The target is a DinB-like domain-containing protein, or possibly one domain of it: MTIATETRPSPLTSYFLFQYDLAHEMVLQLAEDFDDETARVAPAPHKPLVWFLGHLTCATDYFSTLHQGTESLVTEEFSLFFAGNDNQDWSLSPSLDEMVATYKLVHARMRDFVETLTDADLDRESPLEPVGDDRLKNLGQALSIIQMHDAYHCGQIGTLRVALGKHVPF

The starting design is a 78-residue minibinder: MEFKIDPEKVREMYLLLAKHSGKYLRAALISQIFMFYSAFTGKEITQEEAIKIVDDLKEKSDSDEELAENAFNYLFGL

Computed backbone of the complex, before any changes:
């Protein structure tokens, strides 16, 4: 009996799930040896860890509100504080534990959404405005863009760690 | 700190993407460069530099699957 293989998640959806989980887990592992004090500081020109967690949270939350029709999981104040590239008074950030919890929450919702997608769903039009290359204005391109955003900032946490004198992961 | 990444699983997923949808492969590999290059080397990389690495690898590659293999070997050889 060989008919069961066509009911499995598509290879493309499997890749997006894998990549999204990998970037998320990497961010969390890179954050493990920070505490509430070290998460709020960075030598110029780096952003501190609380900014990365908040910024990534805002991007994922926004993606979900656009594509899933869900309500935002963060307040307008949170978004004004973290979504942009502005330098802030980082002493005003929520605690590191709060930032990690919120980051995990938006990930779980996004992951549940991605898990449901078929190849046909990836061809749906996306309201997310393409960055740089607009040849594909569909959900698959939108997922690629948010993944690239996550990956880019994950790498920047790596260089932040070096600037803070922390261990290089590998 | 011990970072938990299974390199063989990463390789398998690059090849899976290359086999089933080459249209997303370039963006995916640029994302992989962003994520792993700095984590493995401690050095910053610009968008332009990451794109050039992937495009140079593509010039050396005769297929999407070979590109995926070459990108994996590049990253996990850093």
């Amino acid at each position: 009996m060989t008919i069961a293989t066509e009911t499995r998640p598509s290879p493309l959806t499997s890749y997006f799930l894998f990549q999204y989980d990998l970037a998320h887990e990497m961010v969390l592992q890179l954050a493990e040896d920070f505490d509430d004090e070290t998460a709020r500081v960075a030598p110029a020109p780096h952003k501190p860890l609380v900014w990365f967690l908040g910024h990534l949270t805002c991007a994922t939350d926004y993606f979900s509100t656009l594509h899933q029709g869900t309500e935002s999981l963060v307040t307008e104040e949170f978004s004004l504080f973290f979504a942009g590239n502005d330098n802030q008074d980082w002493s005003l950030s929520p605690s590191l534990d709060e930032m990690v919890a919120t980051y995990k929450l938006v990930h779980a919702r996004m992951r549940d959404f991605v898990e449901t997608l078929t190849d046909a769903d990836l061809d749906r039009e996306s309201p997310l405005e393409p960055v740089g290359d607009d040849r594909l204005k569909n959900l698959g391109q939108a997922l690629s863009i948010i993944q690239m955003h996550d990956a880019y900032h994950c790498g920047q946490i790596g260089t932040l760690r070096v600037a803070l004198g922390k261990h290089v992961p590998f | 700190m011990e970072f938990k990444i299974d390199p063989e699983k990463v390789r398998e997923m690059y090849l899976l993407l290359a086999k089933h949808s080459g249209k997303y492969l370039r963006a995916a590999l640029i994302s992989q460069i962003f994520m792993f290059y700095s984590a493995f080397t401690g050095k910053e990389i610009t968008q332009e530099e990451a794109i050039k690495i992937v495009d140079d690898l593509k010039e050396k590659s005769d297929s999407d699957e070979e590109l995926a293999e070459n990108a994996f070997n590049y990253l996990f050889g850093l």

The site is a largely helical, hydrophobic surface. The binder's first helix lies against target Pro11, Tyr15 and Phe18, its second runs from target Leu12 across Leu22, Met26 and Met148, and its N-terminal loop reaches target Gln29 and Phe170. All structures and outcomes here come from computation, with nothing measured at the bench. Each mutant is compared with the parent, meaning the best design so far.

Take S21Y, which replaces a loop serine resting on target Leu12. Here's the deal with this mutant: it is predicted to bind worse. The tyrosine keeps Leu12, reaches target Pro11 and hydrogen-bonds to target Asp119, but other contacts go, including binder Tyr24's with target Phe16. The bulky ring may be disturbing its neighbours.

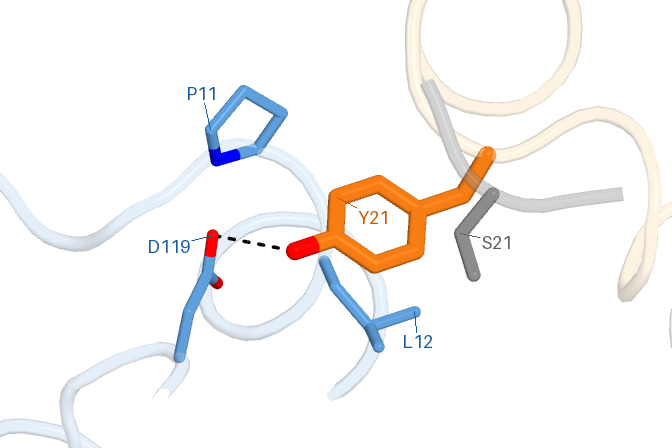
S21Y beside target Pro11, Leu12 and Asp119, with the old side chain gray, the new one orange and target residues blue. In every panel, a dashed line is a polar contact in that particular model; the description keeps to bonds found in a majority of the models.

The next mutant combines K9E, F34E and F40K. In the parent, Lys9 touches target Phe18, Phe34 covers target Met148, Ala151 and Tyr152, and Phe40 meets target Phe170. Edited this way, the binder is expected to bind far less strongly. No reliable bound arrangement emerges. Putting charges where two rings met hydrophobic surface is a plausible cause, though the replacements can't be separated.

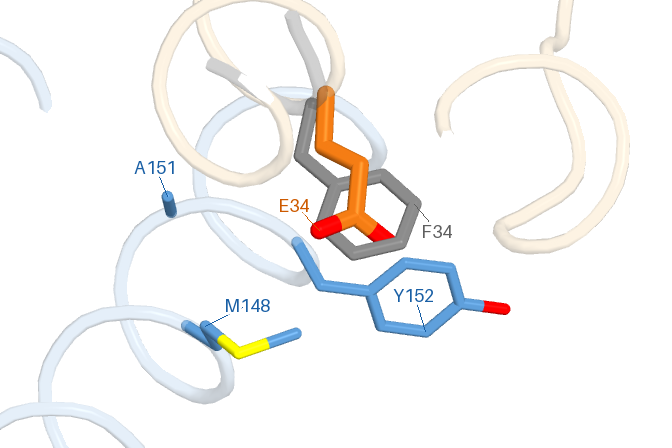
F34E with target Met148, Ala151 and Tyr152.

E44K reverses the charge of a loop glutamate lying against target Thr159. If you make it, predicted binding drops sharply. The lysine only grazes Thr159, and binder Tyr24 and Ile30 lose target Phe16 and Met148, although binder Ala39 gains target Met26. Positive charge may be unwelcome here, but the contacts don't show why.

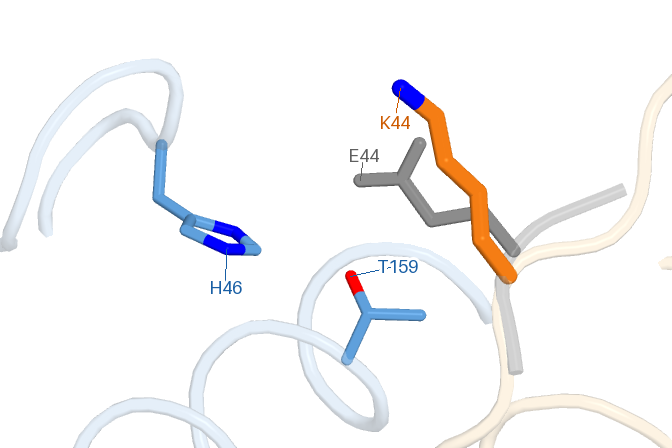
E44K with target His46 and Thr159.

M13L, Y24E and A28V come together. Met13 sits on target Tyr15 and Phe18, Tyr24 on target Leu12, Phe16 and Gly140, and Ala28 on target Tyr15. This mutant is modelled as a much poorer binder, with no trustworthy placement on the target. A carboxylate in Tyr24's hydrophobic surroundings is my main suspect, but either other replacement could contribute.

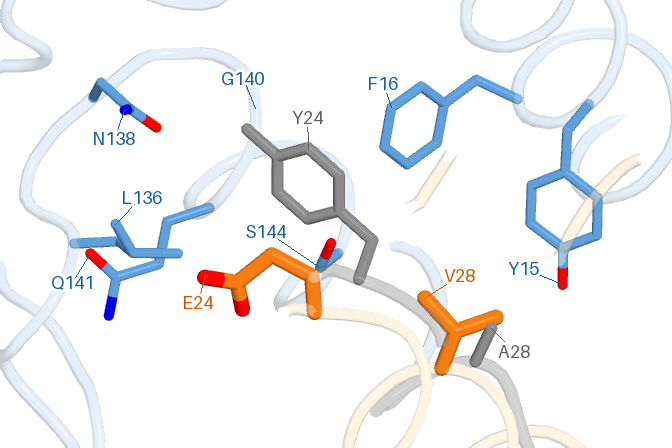
Y24E and A28V laid onto the parent's pose, near target Tyr15, Phe16, Gly140 and Ser144.

Now consider I5F, L17M and S38T, whose original residues touch target Phe170, Tyr15 and Gly155, respectively. With these, the binder should bind far less strongly, according to the prediction. Its position on the target is uncertain. Threonine's extra methyl could crowd Gly155, or the ring at position 5 could be too large, but neither is tested alone.

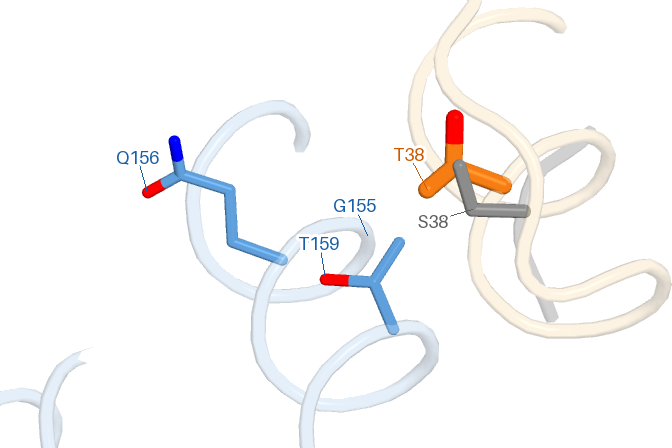
S38T with target Gly155, Gln156 and Thr159.

F3L replaces a ring that contacts target Met26, Gln29 and Phe170. Make this change and computed binding stays about where it was. The leucine keeps Gln29 and picks up target Pro169, suggesting that this position doesn't need an aromatic. The parent stays as it is.

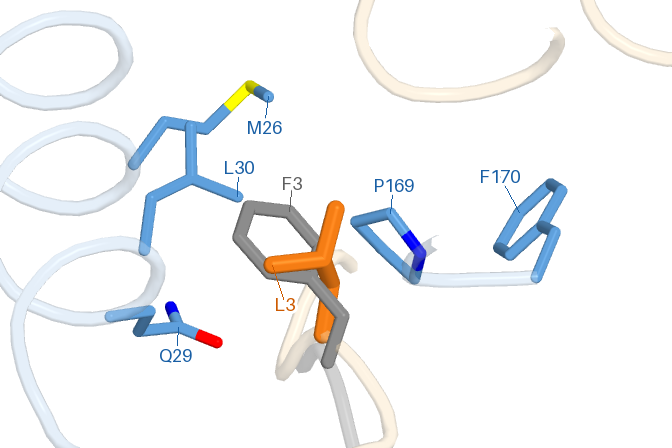
F3L with target Met26, Gln29, Leu30, Pro169 and Phe170.

Another mutant carries H20F, F36D and G42L. His20 rests on target Pro11, Phe36 covers target Leu22 and Met26, and Gly42 just brushes target Thr159 and Val162. The deal here is much worse predicted binding, without a dependable model of the complex. Burying aspartate against leucine and methionine would be costly, and leucine could strain a glycine loop, so the blame remains open.

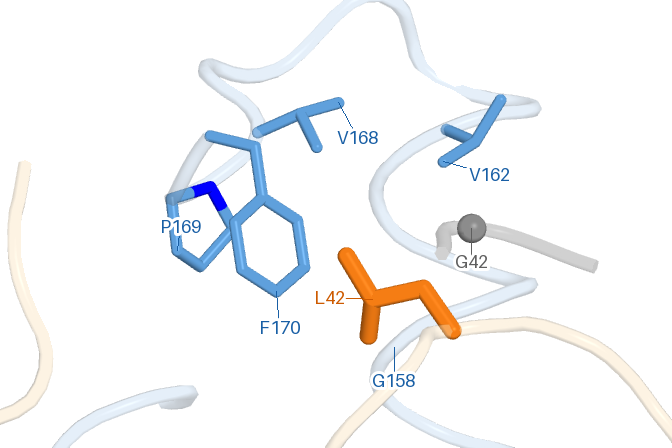
G42L with target Gly158, Val162, Val168, Pro169 and Phe170.

A39I enlarges a second-helix alanine that hardly reaches target Met26, Val168, Pro169 and Phe170. Edited this way, the binder is predicted to bind more strongly. The isoleucine settles against target Met26, Leu30, Pro169 and Phe170, while binder Phe3 gains Leu30 and binder Ile5 gains Met26. It probably fills a hydrophobic hollow that alanine left partly empty. This mutant becomes the parent.

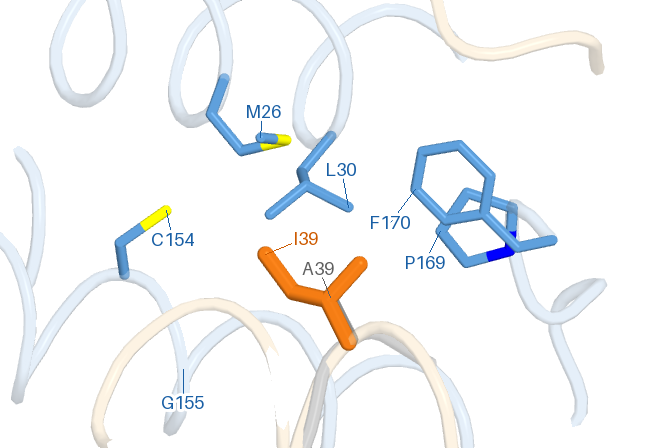
A39I with target Met26, Leu30, Pro169 and Phe170.

L17Q puts an amide where leucine lies on target Tyr15. If you make it, modelled binding falls a long way. Glutamine still touches Tyr15, but binder Met13 and Leu16 lose target Ser14 and Pro11. A polar group likely anchors the first helix less well against that ring.

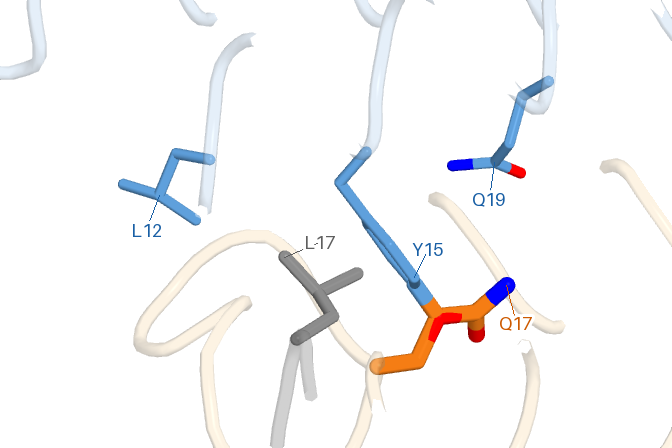
L17Q with target Leu12, Tyr15 and Gln19.

Y24L replaces the tyrosine spanning target Leu12, Phe16 and Gly140. This mutant is expected to bind far worse. Leucine keeps only Leu12, and binder Ser21 and Lys23 lose their contacts with target Leu12 and Asp123. Hydrophobicity alone seems insufficient here, and the ring's reach probably matters.

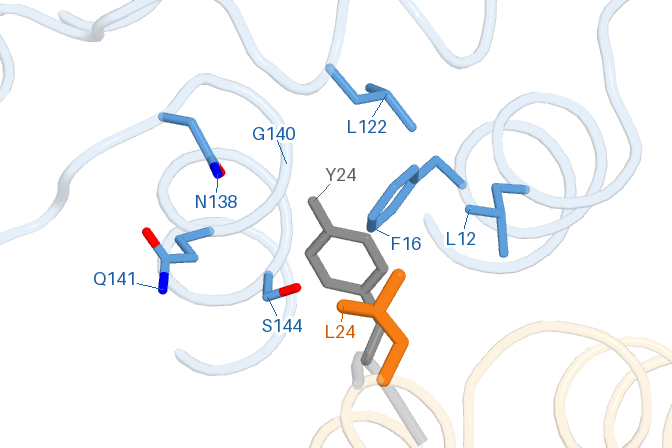
Y24L with target Leu12, Phe16, Leu122 and Gly140.

I5N, I30V and E44K are made together. In the parent, Ile5 touches target Met26 and Phe170, Ile30 target Met148, and Glu44 target Thr159. With these replacements, the binder is computed to bind much less strongly. It shifts on the target: Asn5 has no lasting partner, Lys44 only skims Thr159, and Phe3 loses target Gln29, Leu30 and Pro169, though Val30 keeps Met148. E44K was very damaging alone on the earlier parent, so it may account for much of this.

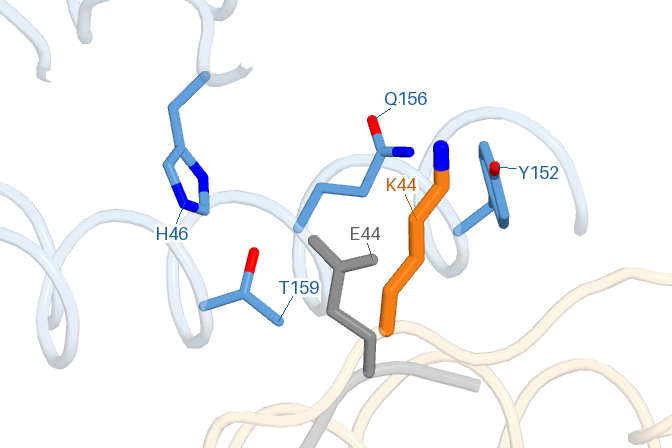
E44K with target His46, Tyr152, Gln156 and Thr159.

A28F puts a ring where a methyl group meets target Tyr15. Make it and predicted binding goes down. The phenylalanine contacts target Gln19 instead. The binder's N-terminal loop gains some contacts, but its Val10 and Met13 lose target Phe18 and Ser14, which suggests the ring is nudging the first helix aside.

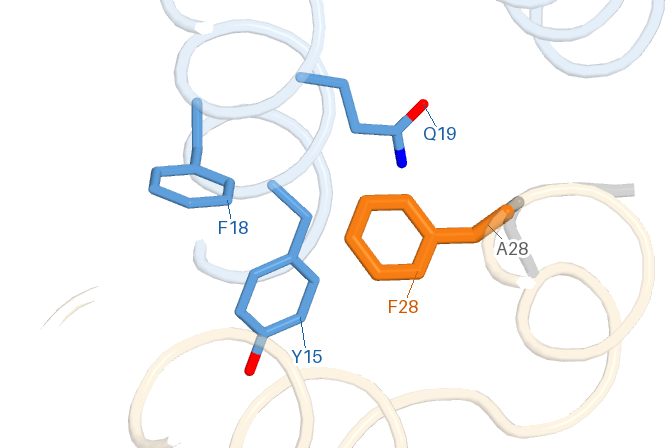
A28F with target Tyr15, Phe18 and Gln19.

K23E reverses the charge of a lysine that forms a salt bridge with target Asp123. Here's the deal with this mutant: it is predicted to bind better. The bridge is gone, and the glutamate only grazes target Leu136. Binder Leu17 gains target Leu12 and binder Gln32 hydrogen-bonds to target Tyr15, while binder Ser21 and Ile30 lose target Leu12 and Met148. The binder may sit slightly better this way, though the contacts offer no clear explanation. K23E joins A39I in the parent.

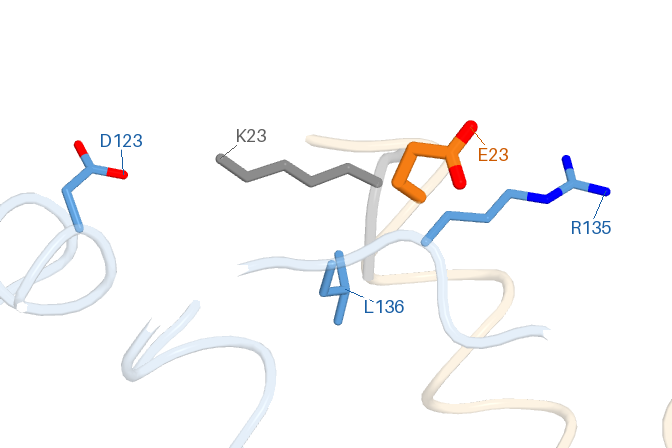
K23E with target Asp123, Arg135 and Leu136.

Next are F3L, I5V and S63T. In this parent, Phe3 touches target Met26, Gln29, Leu30 and Pro169, Ile5 touches target Met26, and Ser63 has no regular target contact. So edited, the binder is expected to bind more strongly. Leu3 keeps Met26 and Pro169, Val5 moves to target Leu22, and Thr63 still has no steady partner. Binder Met1 gains target His167 and Val168, including a backbone-to-backbone hydrogen bond with Val168, while binder Phe40 loses target Phe170. Smaller side chains may let the N-terminus settle closer, but no single replacement earns the credit, and F3L alone made little difference earlier. All three are carried forward.

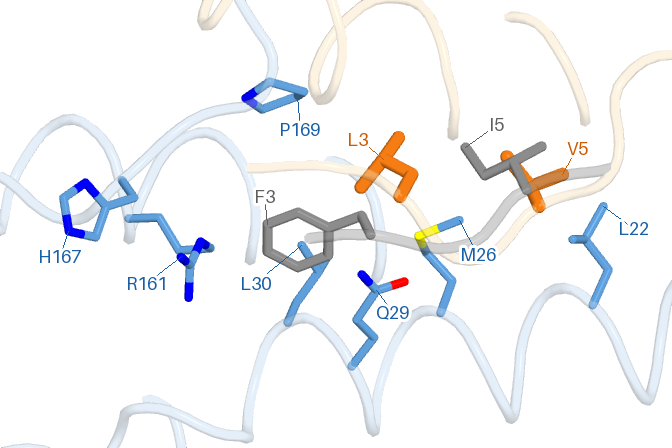
F3L and I5V with target Leu22, Met26, Gln29, Leu30, His167 and Pro169.

Then take L16Q, F34L and E44Q. Leu16 rests on target Pro11, Phe34 on target Met148, Ala151 and Tyr152, and Glu44 on target Thr159. If you make these, computed binding stays roughly put. Gln16 switches to target Tyr15, Leu34 keeps Met148 and Tyr152, and Gln44 keeps Thr159. Binder Leu3 and Ile39 gain target Phe170, but binder Met1 loses target His167 and Val168. Gains and losses may be cancelling, and the parent is retained.

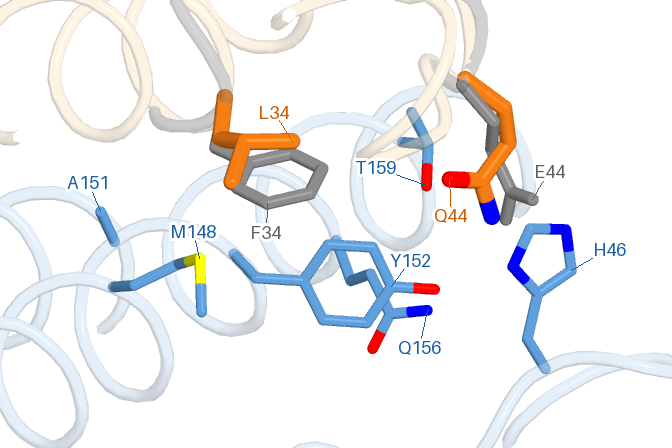
F34L and E44Q with target Met148, Ala151, Tyr152 and Thr159.

The best design overall carries F3L, I5V, K23E, A39I and S63T. It is predicted to bind far better than the start, with a confidently modelled interface: MELKVDPEKVREMYLLLAKHSGEYLRAALISQIFMFYSIFTGKEITQEEAIKIVDDLKEKSDTDEELAENAFNYLFGL

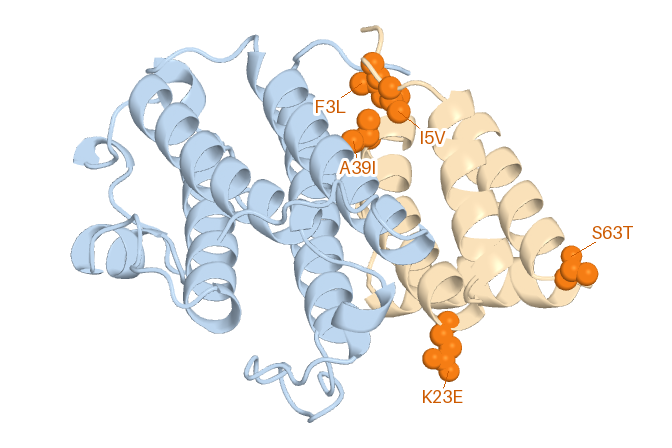
The final complex, with the target pale blue, the binder pale orange and side chains that differ from the start as orange spheres.

The predictions favor hydrophobic side chains sized to each part of this target. The clearest cases are binder Ile39 against target Met26 and Leu30, binder Tyr24 across target Leu12, Phe16 and Gly140, and binder Leu17 on target Tyr15. Binder Met13, Met35 and Phe36 also cover hydrophobic surface, and binder Gln32 hydrogen-bonds to target Gln19, though none is tested alone. Binder position 34 appears to accept phenylalanine or leucine, and leucine and valine at positions 3 and 5 suit an N-terminus that reaches target Val168.

At binder position 23, the predictions prefer glutamate to lysine despite the lost salt bridge. They argue against large rings at binder positions 21 and 28, glutamine at 17, leucine at 24, lysine at 44 and, less certainly, charges in place of the aromatics that cover hydrophobic surface.